# Shaping a nanobody against a stress-response A/B barrel protein

The target is a stress-response A/B barrel domain-containing protein from Micrococcales: MSLRHIVLWRLDADDADTRALHAEELRTRLEGLQDVIPEIDSIQVGPNVAFPGANWDVALVSEFADAEALERYIVHPAHQEVVEFVRSVTKDRAAIDVPL

The binder starts as this nanobody: EVQLVESGGGLVQPGGSLRLSCAASGRTDIVNAMAWYRQAPGKGRELVAGITRDGSTVYADSVKGRFTISRDNAKNTLYLQMNSLRPEDTAVYYCAAALLPQGTNPDKWGRDMHYWGQGTLVTVSS

The two are predicted to dock like this:
Amino acid sequence: MSLRHIVLWRLDADDADTRALHAEELRTRLEGLQDVIPEIDSIQVGPNVAFPGANWDVALVSEFADAEALERYIVHPAHQEVVEFVRSVTKDRAAIDVPL
Amino acid sequence: EVQLVESGGGLVQPGGSLRLSCAASGRTDIVNAMAWYRQAPGKGRELVAGITRDGSTVYADSVKGRFTISRDNAKNTLYLQMNSLRPEDTAVYYCAAALLPQGTNPDKWGRDMHYWGQGTLVTVSS
Repeated sequence: MSLRHIVLWRLDADDADTRALHAEELRTRLEGLQDVIPEIDSIQVGPNVAFPGANWDVALVSEFADAEALERYIVHPAHQEVVEFVRSVTKDRAAIDVPL
Repeated sequence: EVQLVESGGGLVQPGGSLRLSCAASGRTDIVNAMAWYRQAPGKGRELVAGITRDGSTVYADSVKGRFTISRDNAKNTLYLQMNSLRPEDTAVYYCAAALLPQGTNPDKWGRDMHYWGQGTLVTVSS
């Protein structure tokens, strides 16, 4: 069953310039995984543009052919290296996987 | 897939000891961290202890000095040695495994546990 993998983050930094730099680096690193992880059918990462403070800061929306493809993505060495960066610049994470 | 089966729970007197085991099977090669959680009646599930692939450990403040987490990689088995047990330790204990890397900050553990066992009951009572 095809699924959509959605992740939300809150950024750890307080100042606007650092937050913007970290959001852009999250986007670049995560979207770049599509070049090396064939299981990713689609991936888009972007910053929140409305209701700062109330909304989460960065979102990932991605699609996978099934749960097995998602698992291979999660444990892929390239993804796990990016996760170390993600954890260094974020303070909170939420995730959901929904059917397409 | 990873399957987790806990054992070793039971009834023990205050001050006593128990050793819990968690046998892992399936794709254990993809597991980055394992942990013990517990859930007492009327409470939420809480981290007891965790261990990363590199052997680093974390403990809840309430169990430090009394409980020890360990792992036998050859047997794919996680252990929790519980000493100086108190009535407050009464709970269902769950083994959990994470596929994502975990740090040593206990406040960030929990949300990344992808596989769970069915639990084993520990009762500390006279």

Residues are numbered sequentially along each chain, not by an antibody scheme. The target site has a helical part, with hydrophobic Ile74, Val75 and Val83 among polar residues such as Glu71, Gln80, Glu84 and Arg87. It continues through loop residue Thr90 into a strand carrying Lys91, Asp92 and Arg93.

All structures and binding outcomes here are computed predictions, not assay measurements. The starting nanobody has no reliable modelled placement on the target. Each variant is built on the running best, and its substitutions carry forward only if it comes out ahead.

## T28I + R111W

What happens with isoleucine in CDR1 and tryptophan in CDR3?

Result: The variant comes out ahead in the prediction and becomes the running best. Binder Trp111 lies against target Arg87 and Thr90 through Arg93, with a backbone hydrogen bond to Arg93. Binder Ile28 makes no lasting contact, which suggests the broad ring matters, though neither substitution is isolated.

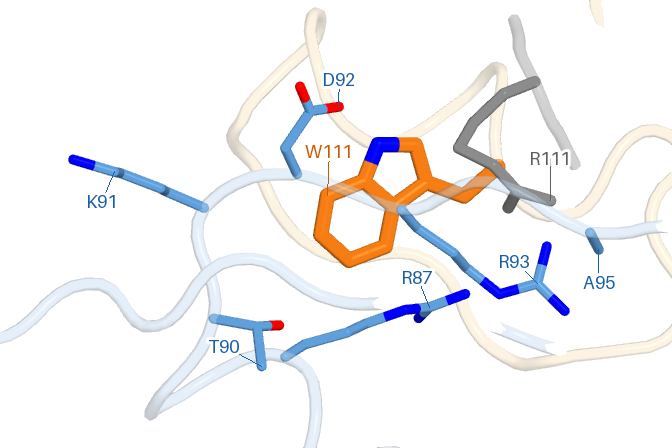
R111W beside target Arg87 and Thr90 through Arg93, with the old side chain gray, the new one orange and target residues blue. Throughout, dashed lines are the polar contacts of just the one model drawn; the text counts only contacts that most of the models share.

## L100I

Does moving a side-chain branch in CDR3 matter?

Result: The substitution is predicted to be neutral, so the running best stands. Binder Ile100 gives up leucine's contacts with target His79 and Gln80 but keeps Ile74 and Val83, probably the more important partners.

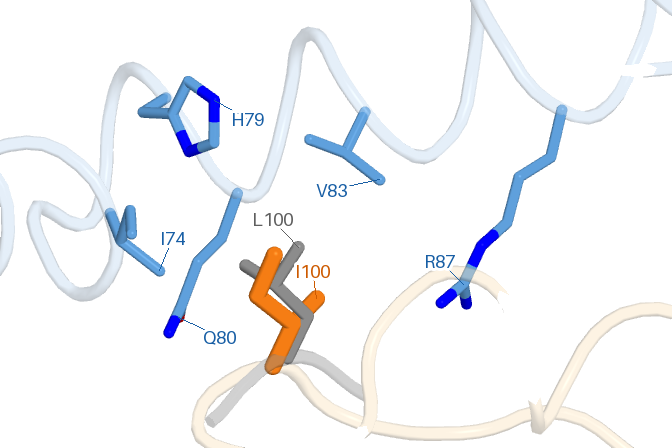
L100I near target Ile74, His79, Gln80 and Val83.

## L100S + H114M

What about serine here, with methionine at 114?

Result: Computed binding goes down. Binder Ser100 only grazes target Ile74 and Gln80 and loses Val83, while binder Met114 keeps histidine's contact with Ile74. Lost hydrophobic packing is a plausible cause.

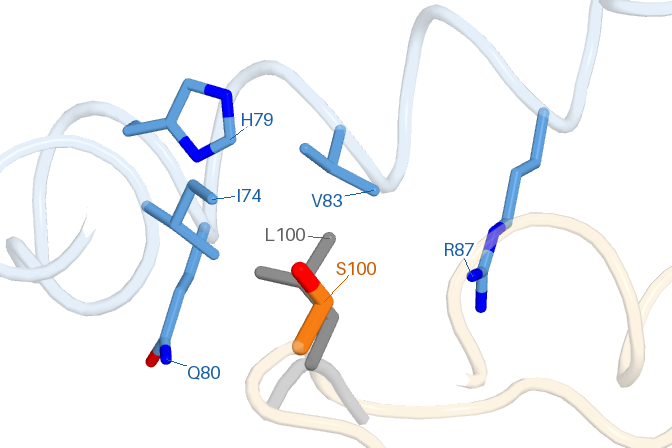
L100S near target Ile74, Gln80 and Val83.

## L99Q + K108R

How does CDR3 respond to a polar amide and a different positive side chain?

Result: The pair is predicted to be strongly deleterious. Binder Leu99 had rested on target Ile74 and Val75, and binder Lys108 had hydrogen-bonded to the target backbone at Arg87 and Thr90. The variant has no dependable placement, so contacts cannot apportion the blame.

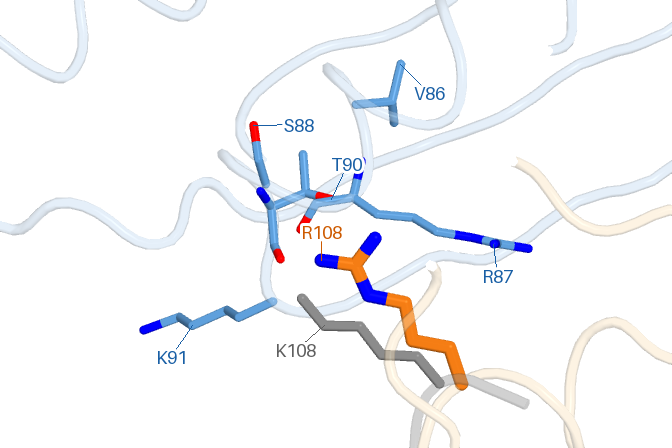
K108R, laid onto the earlier design's pose, near target Arg87 and Thr90.

## W111Y

What if tyrosine replaces the tryptophan?

Result: This variant comes out behind in the prediction. Without binder Trp111 spanning target Arg87 and the strand, the nanobody is no longer placed reliably. The smaller ring may cover too little surface.

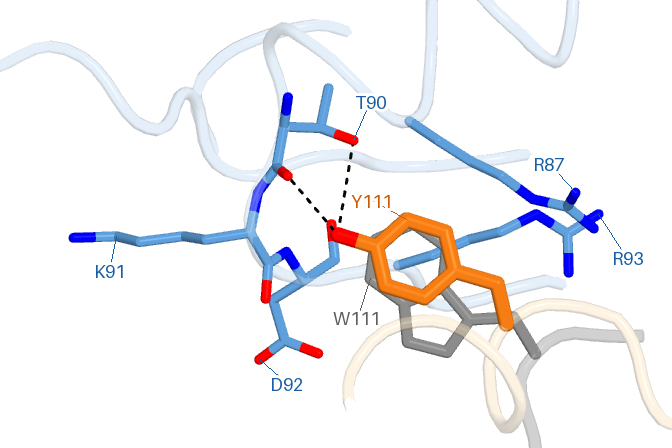
W111Y beside target Arg87 and Thr90 through Arg93.

## I30F + L100I + P101R

What do phenylalanine, isoleucine and arginine do together?

Result: Computed binding goes up, and all three enter the running best. Binder Arg101 trades proline's backbone hydrogen bond to target Arg87 for one to Gln80 and adds a salt bridge to Glu84. Binder Phe30 keeps target Val75 but loses Glu71, while binder Ile100 holds Ile74 and Val83. Binder Leu99, Gln102 and Lys108 also gain hydrogen bonds, suggesting a better seated loop.

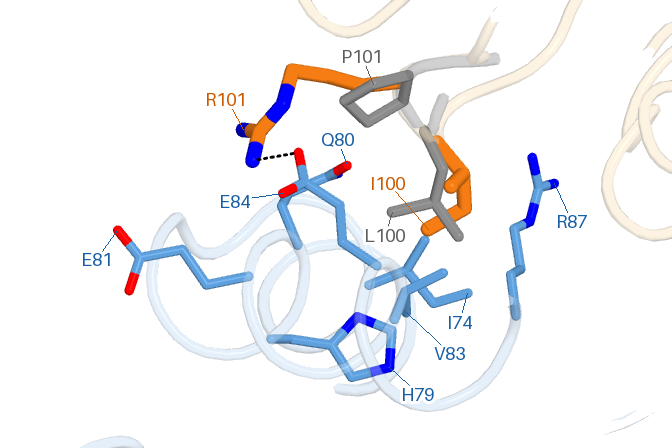
L100I + P101R near target Ile74, Gln80, Val83 and Glu84.

## L99V

How much does one carbon fewer matter at 99?

Result: Valine is predicted to be severely damaging. It retains target Val75 and the backbone hydrogen bond to Gln80, but loses leucine's packing with Glu71 and Ile74. This spot seems to need leucine's reach and shape.

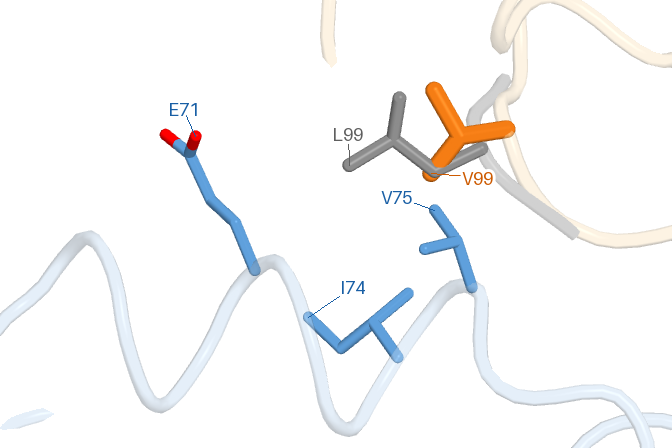
L99V near target Glu71, Ile74 and Val75.

## R27S + K108W + H114F

What follows from serine in CDR1 and two hydrophobic aromatics in CDR3?

Result: Computed binding drops sharply, and no trustworthy pose remains. Binder Arg27 had only brushed the target, His114 had met target Ile74, and Lys108 had bonded to the target backbone. Losing lysine's amino group may matter, but the three effects cannot be separated.

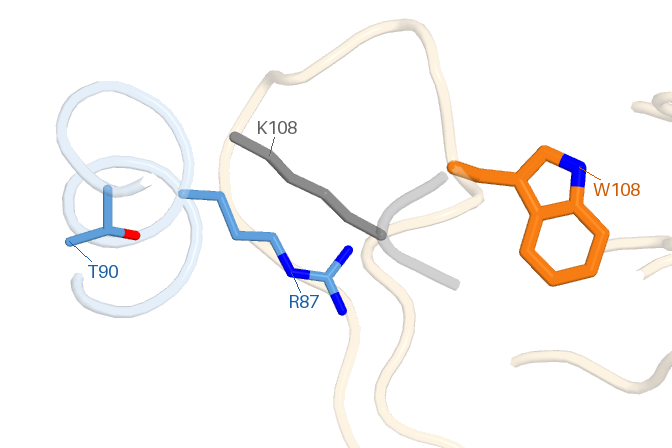
K108W, laid onto the earlier design's pose, near target Arg87 and Thr90.

## I100T + Y115R

How do threonine at 100 and arginine at 115 fare?

Result: They are predicted to be deleterious. Binder Arg115 replaces tyrosine's hydrogen bond to target Glu71 with a salt bridge, but binder Thr100 loses firm contact with target Ile74 and Val83. The charge pair apparently cannot make up for that packing.

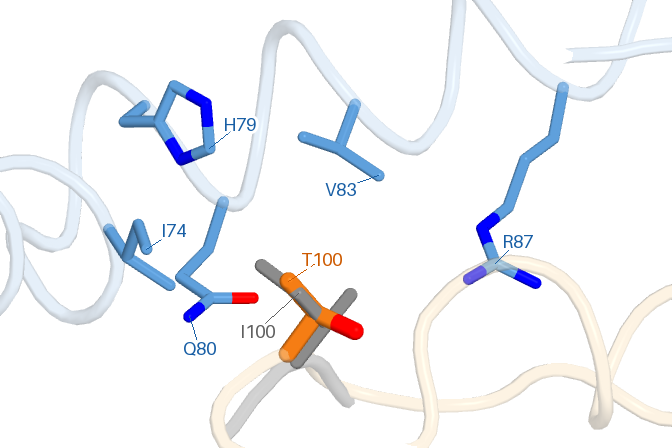
I100T near target Ile74, Gln80, Val83 and Arg87.

## D112L

What if a CDR3 carboxylate becomes hydrophobic?

Result: The variant falls far behind in the prediction. Binder Asp112 forms salt bridges with target Arg87 and Arg93, whereas leucine merely leans on Arg93. These two positive charges probably need a negative partner.

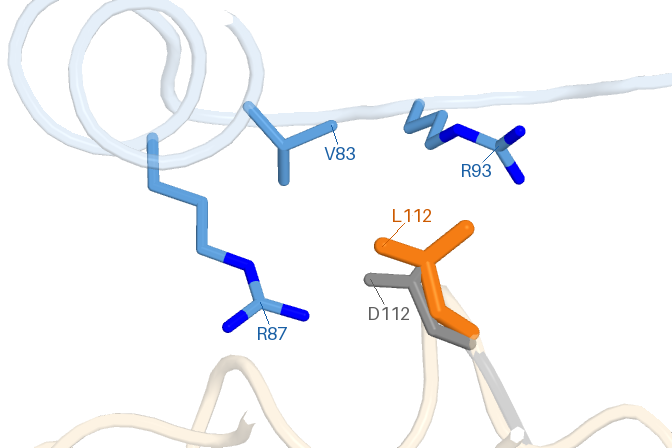
D112L near target Arg87 and Arg93.

## F30Y

Does a hydroxyl on the CDR1 ring change anything?

Result: It is predicted to be beneficial, and binder Tyr30 joins the running best. The ring keeps target Val75 and adds Glu71, which also gains a backbone hydrogen bond with binder Glu1. A polar-tipped ring may suit this border between hydrophobic and charged surface.

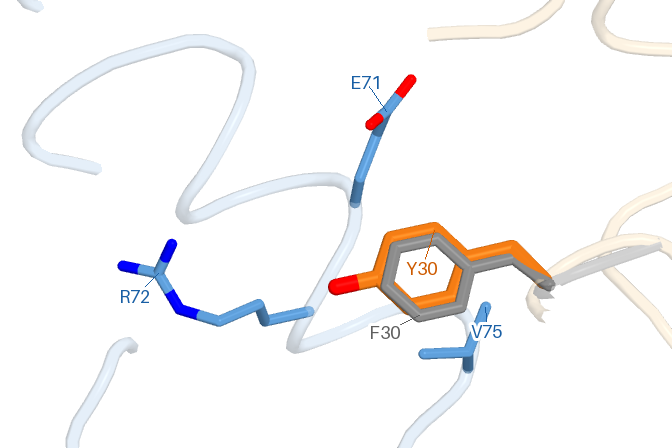
F30Y near target Glu71, Arg72 and Val75.

## Q102D

What does a negative charge at 102 do?

Result: Computed binding falls steeply. Binder Asp102 turns glutamine's hydrogen bond with target Arg87 into a salt bridge with packing, while binder Lys108 loses a backbone hydrogen bond to that arginine. The new pairing may disturb its neighbours, but the contacts do not explain so large a loss.

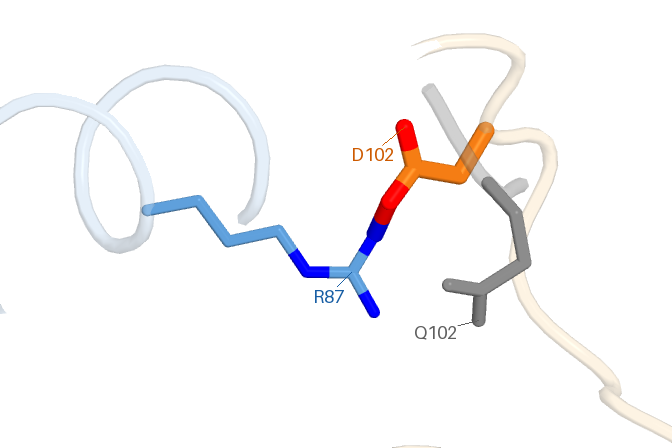
Q102D beside target Arg87.

## D112M + Y115T

What about methionine at 112 with threonine at 115?

Result: The combination is predicted to be highly damaging. Binder Met112 touches target Arg93 but forms neither of aspartate's salt bridges, and binder Thr115 loses the hydrogen bond to target Glu71. This fits the apparent need for charge at 112.

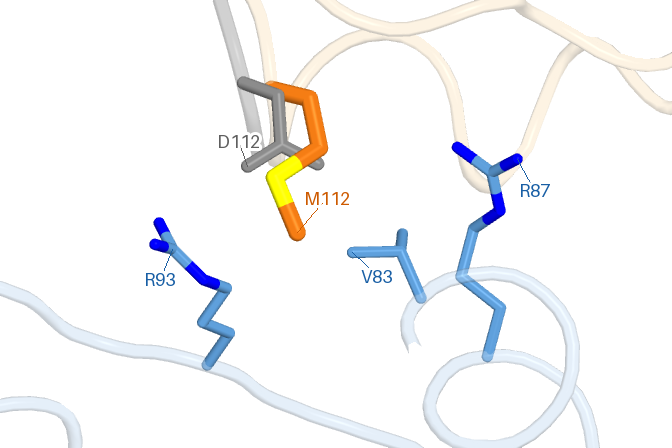
D112M near target Arg87 and Arg93.

## N32R + L99I + K108T

How does the binder respond to gaining a charge in CDR1, shedding one in CDR3 and rebranching residue 99?

Result: It comes out far behind in the prediction. Binder Ile99 still covers target Ile74 and Val75, and binder Arg32 only skims the surface. Binder Thr108 loses lysine's hydrogen bonds to target Arg87 and Thr90, a possible contributor, as is binder Ile100 leaving target Ile74.

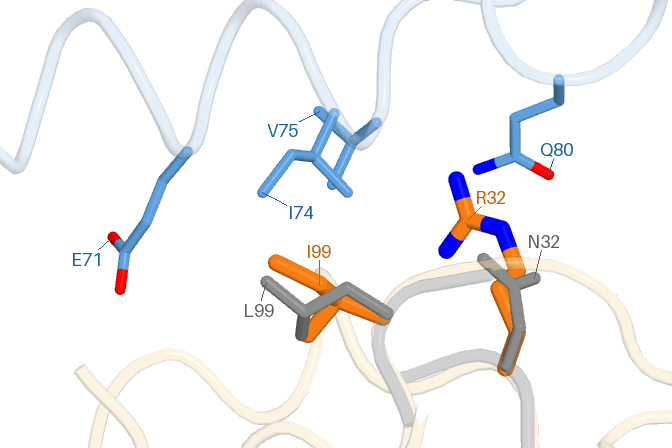
N32R + L99I near target Glu71, Ile74, Val75 and Gln80.

## R101M + N105D

What if CDR3 becomes more negative through these two substitutions?

Result: Computed binding goes down markedly. Binder Met101 keeps the backbone hydrogen bond to target Gln80 but loses the packing there and the Glu84 salt bridge. Binder residue 105 makes no stable contact in either form, so losing arginine is the likelier cause.

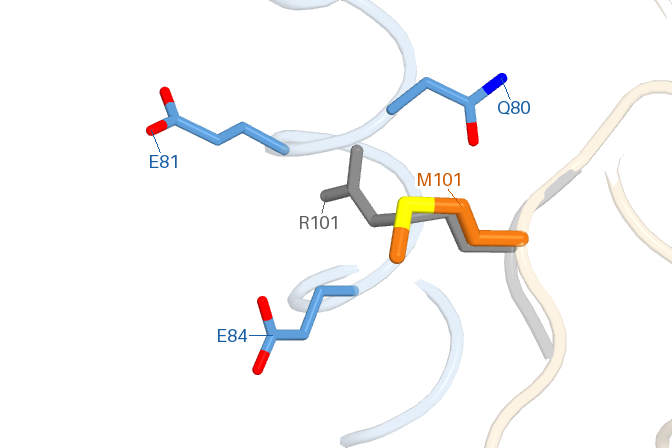
R101M near target Gln80, Glu81 and Glu84.

## W111Y

Does tyrosine at 111 behave differently in the present running best?

Result: Again it is predicted to be deleterious. This time the pose holds, with binder Tyr111 reaching target Asp92 and Arg93 but missing Arg87, Thr90 and Lys91. That supports the idea that tryptophan's breadth counts.

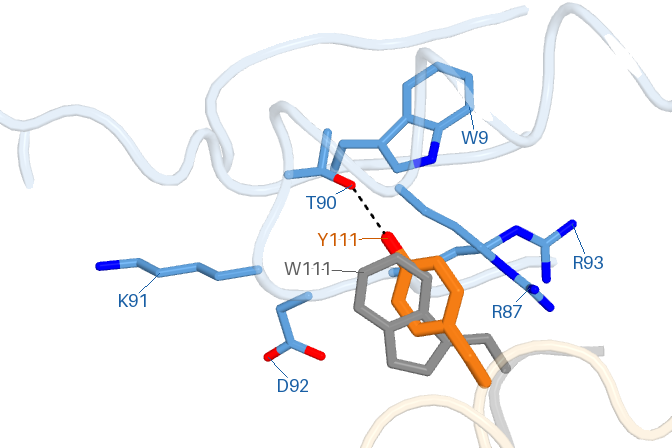
W111Y beside target Arg87 and Thr90 through Arg93.

## L99M + G103D + Y115E

What do a methionine and two acids bring to CDR3?

Result: The prediction puts this variant far behind. Binder Met99 preserves leucine's contacts, but Glu115 sets a like charge beside target Glu71, where tyrosine had hydrogen-bonded. Binder Asp103 has no lasting contact, and Gln102 and Lys108 lose hydrogen bonds to target Arg87. Repulsion and the loss of a flexible glycine may both contribute.

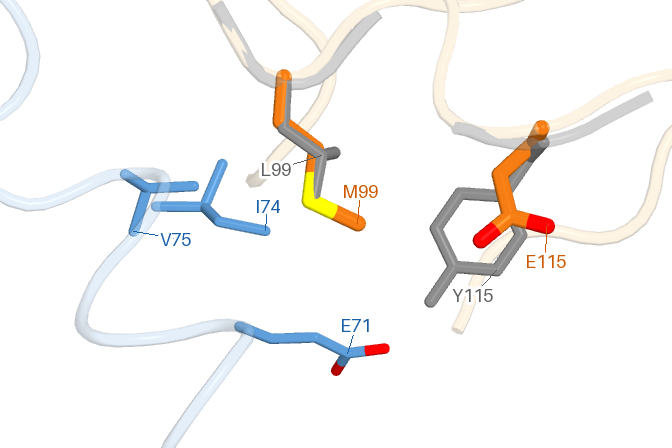
L99M + Y115E near target Glu71, Ile74 and Val75.

## R101P

What happens when the original proline returns?

Result: The reversal is predicted to be very damaging. Proline still touches target Gln80, but the Glu84 salt bridge disappears, as do the backbone hydrogen bonds from binder residues 99 and 101 to Gln80. This isolates arginine's advantage over proline, which plausibly comes from its charge and its backbone NH.

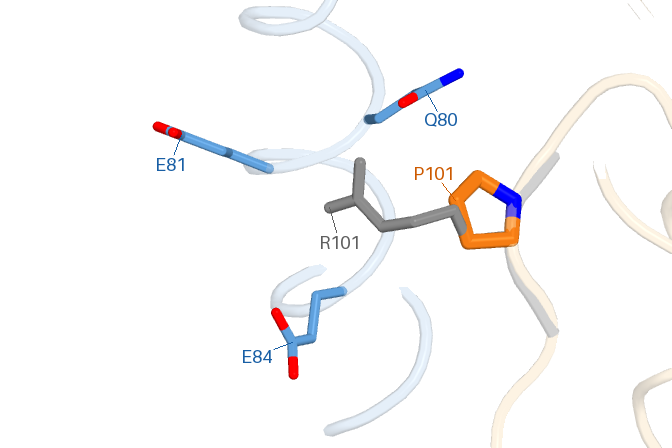
R101P near target Gln80, Glu81 and Glu84.

## The final design

The overall best carries T28I + I30Y + L100I + P101R + R111W. It comes out far ahead of the start in the prediction, with a confidently modelled interface.

Its sequence is: EVQLVESGGGLVQPGGSLRLSCAASGRIDYVNAMAWYRQAPGKGRELVAGITRDGSTVYADSVKGRFTISRDNAKNTLYLQMNSLRPEDTAVYYCAAALIRQGTNPDKWGWDMHYWGQGTLVTVSS

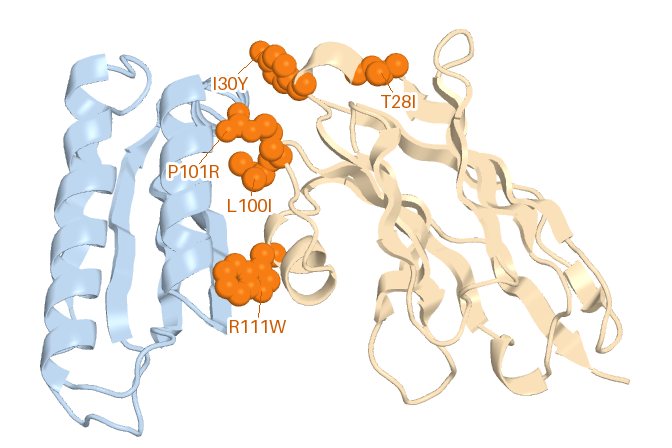
The whole final complex, with the target pale blue, the binder pale orange and side chains that differ from the start as orange spheres.

## What this target wants from a binder

The predictions favor an interface carried mainly by CDR3. Over target Ile74, Val75 and Val83, they favor leucine at binder position 99 and leucine or isoleucine at 100, with Tyr30 of CDR1 at the edge. Against the target strand, they prefer the broad ring of binder Trp111.

They also favor matched charges: binder Arg101 facing target Glu84, and binder Asp112 bridging target Arg87 and Arg93. Binder Gln102, Lys108 and Tyr115 supply hydrogen bonds, though the last two are changed only in combinations.

The predictions argue against shortening residue 99, shrinking the ring at 111 or removing the charge at 101 or 112. Less directly, they disfavor small polar residues at 100 and an acid beside target Glu71. An added salt bridge is no guarantee either: the variants with binder Asp102 or Arg115 each gain one, yet their computed binding goes down.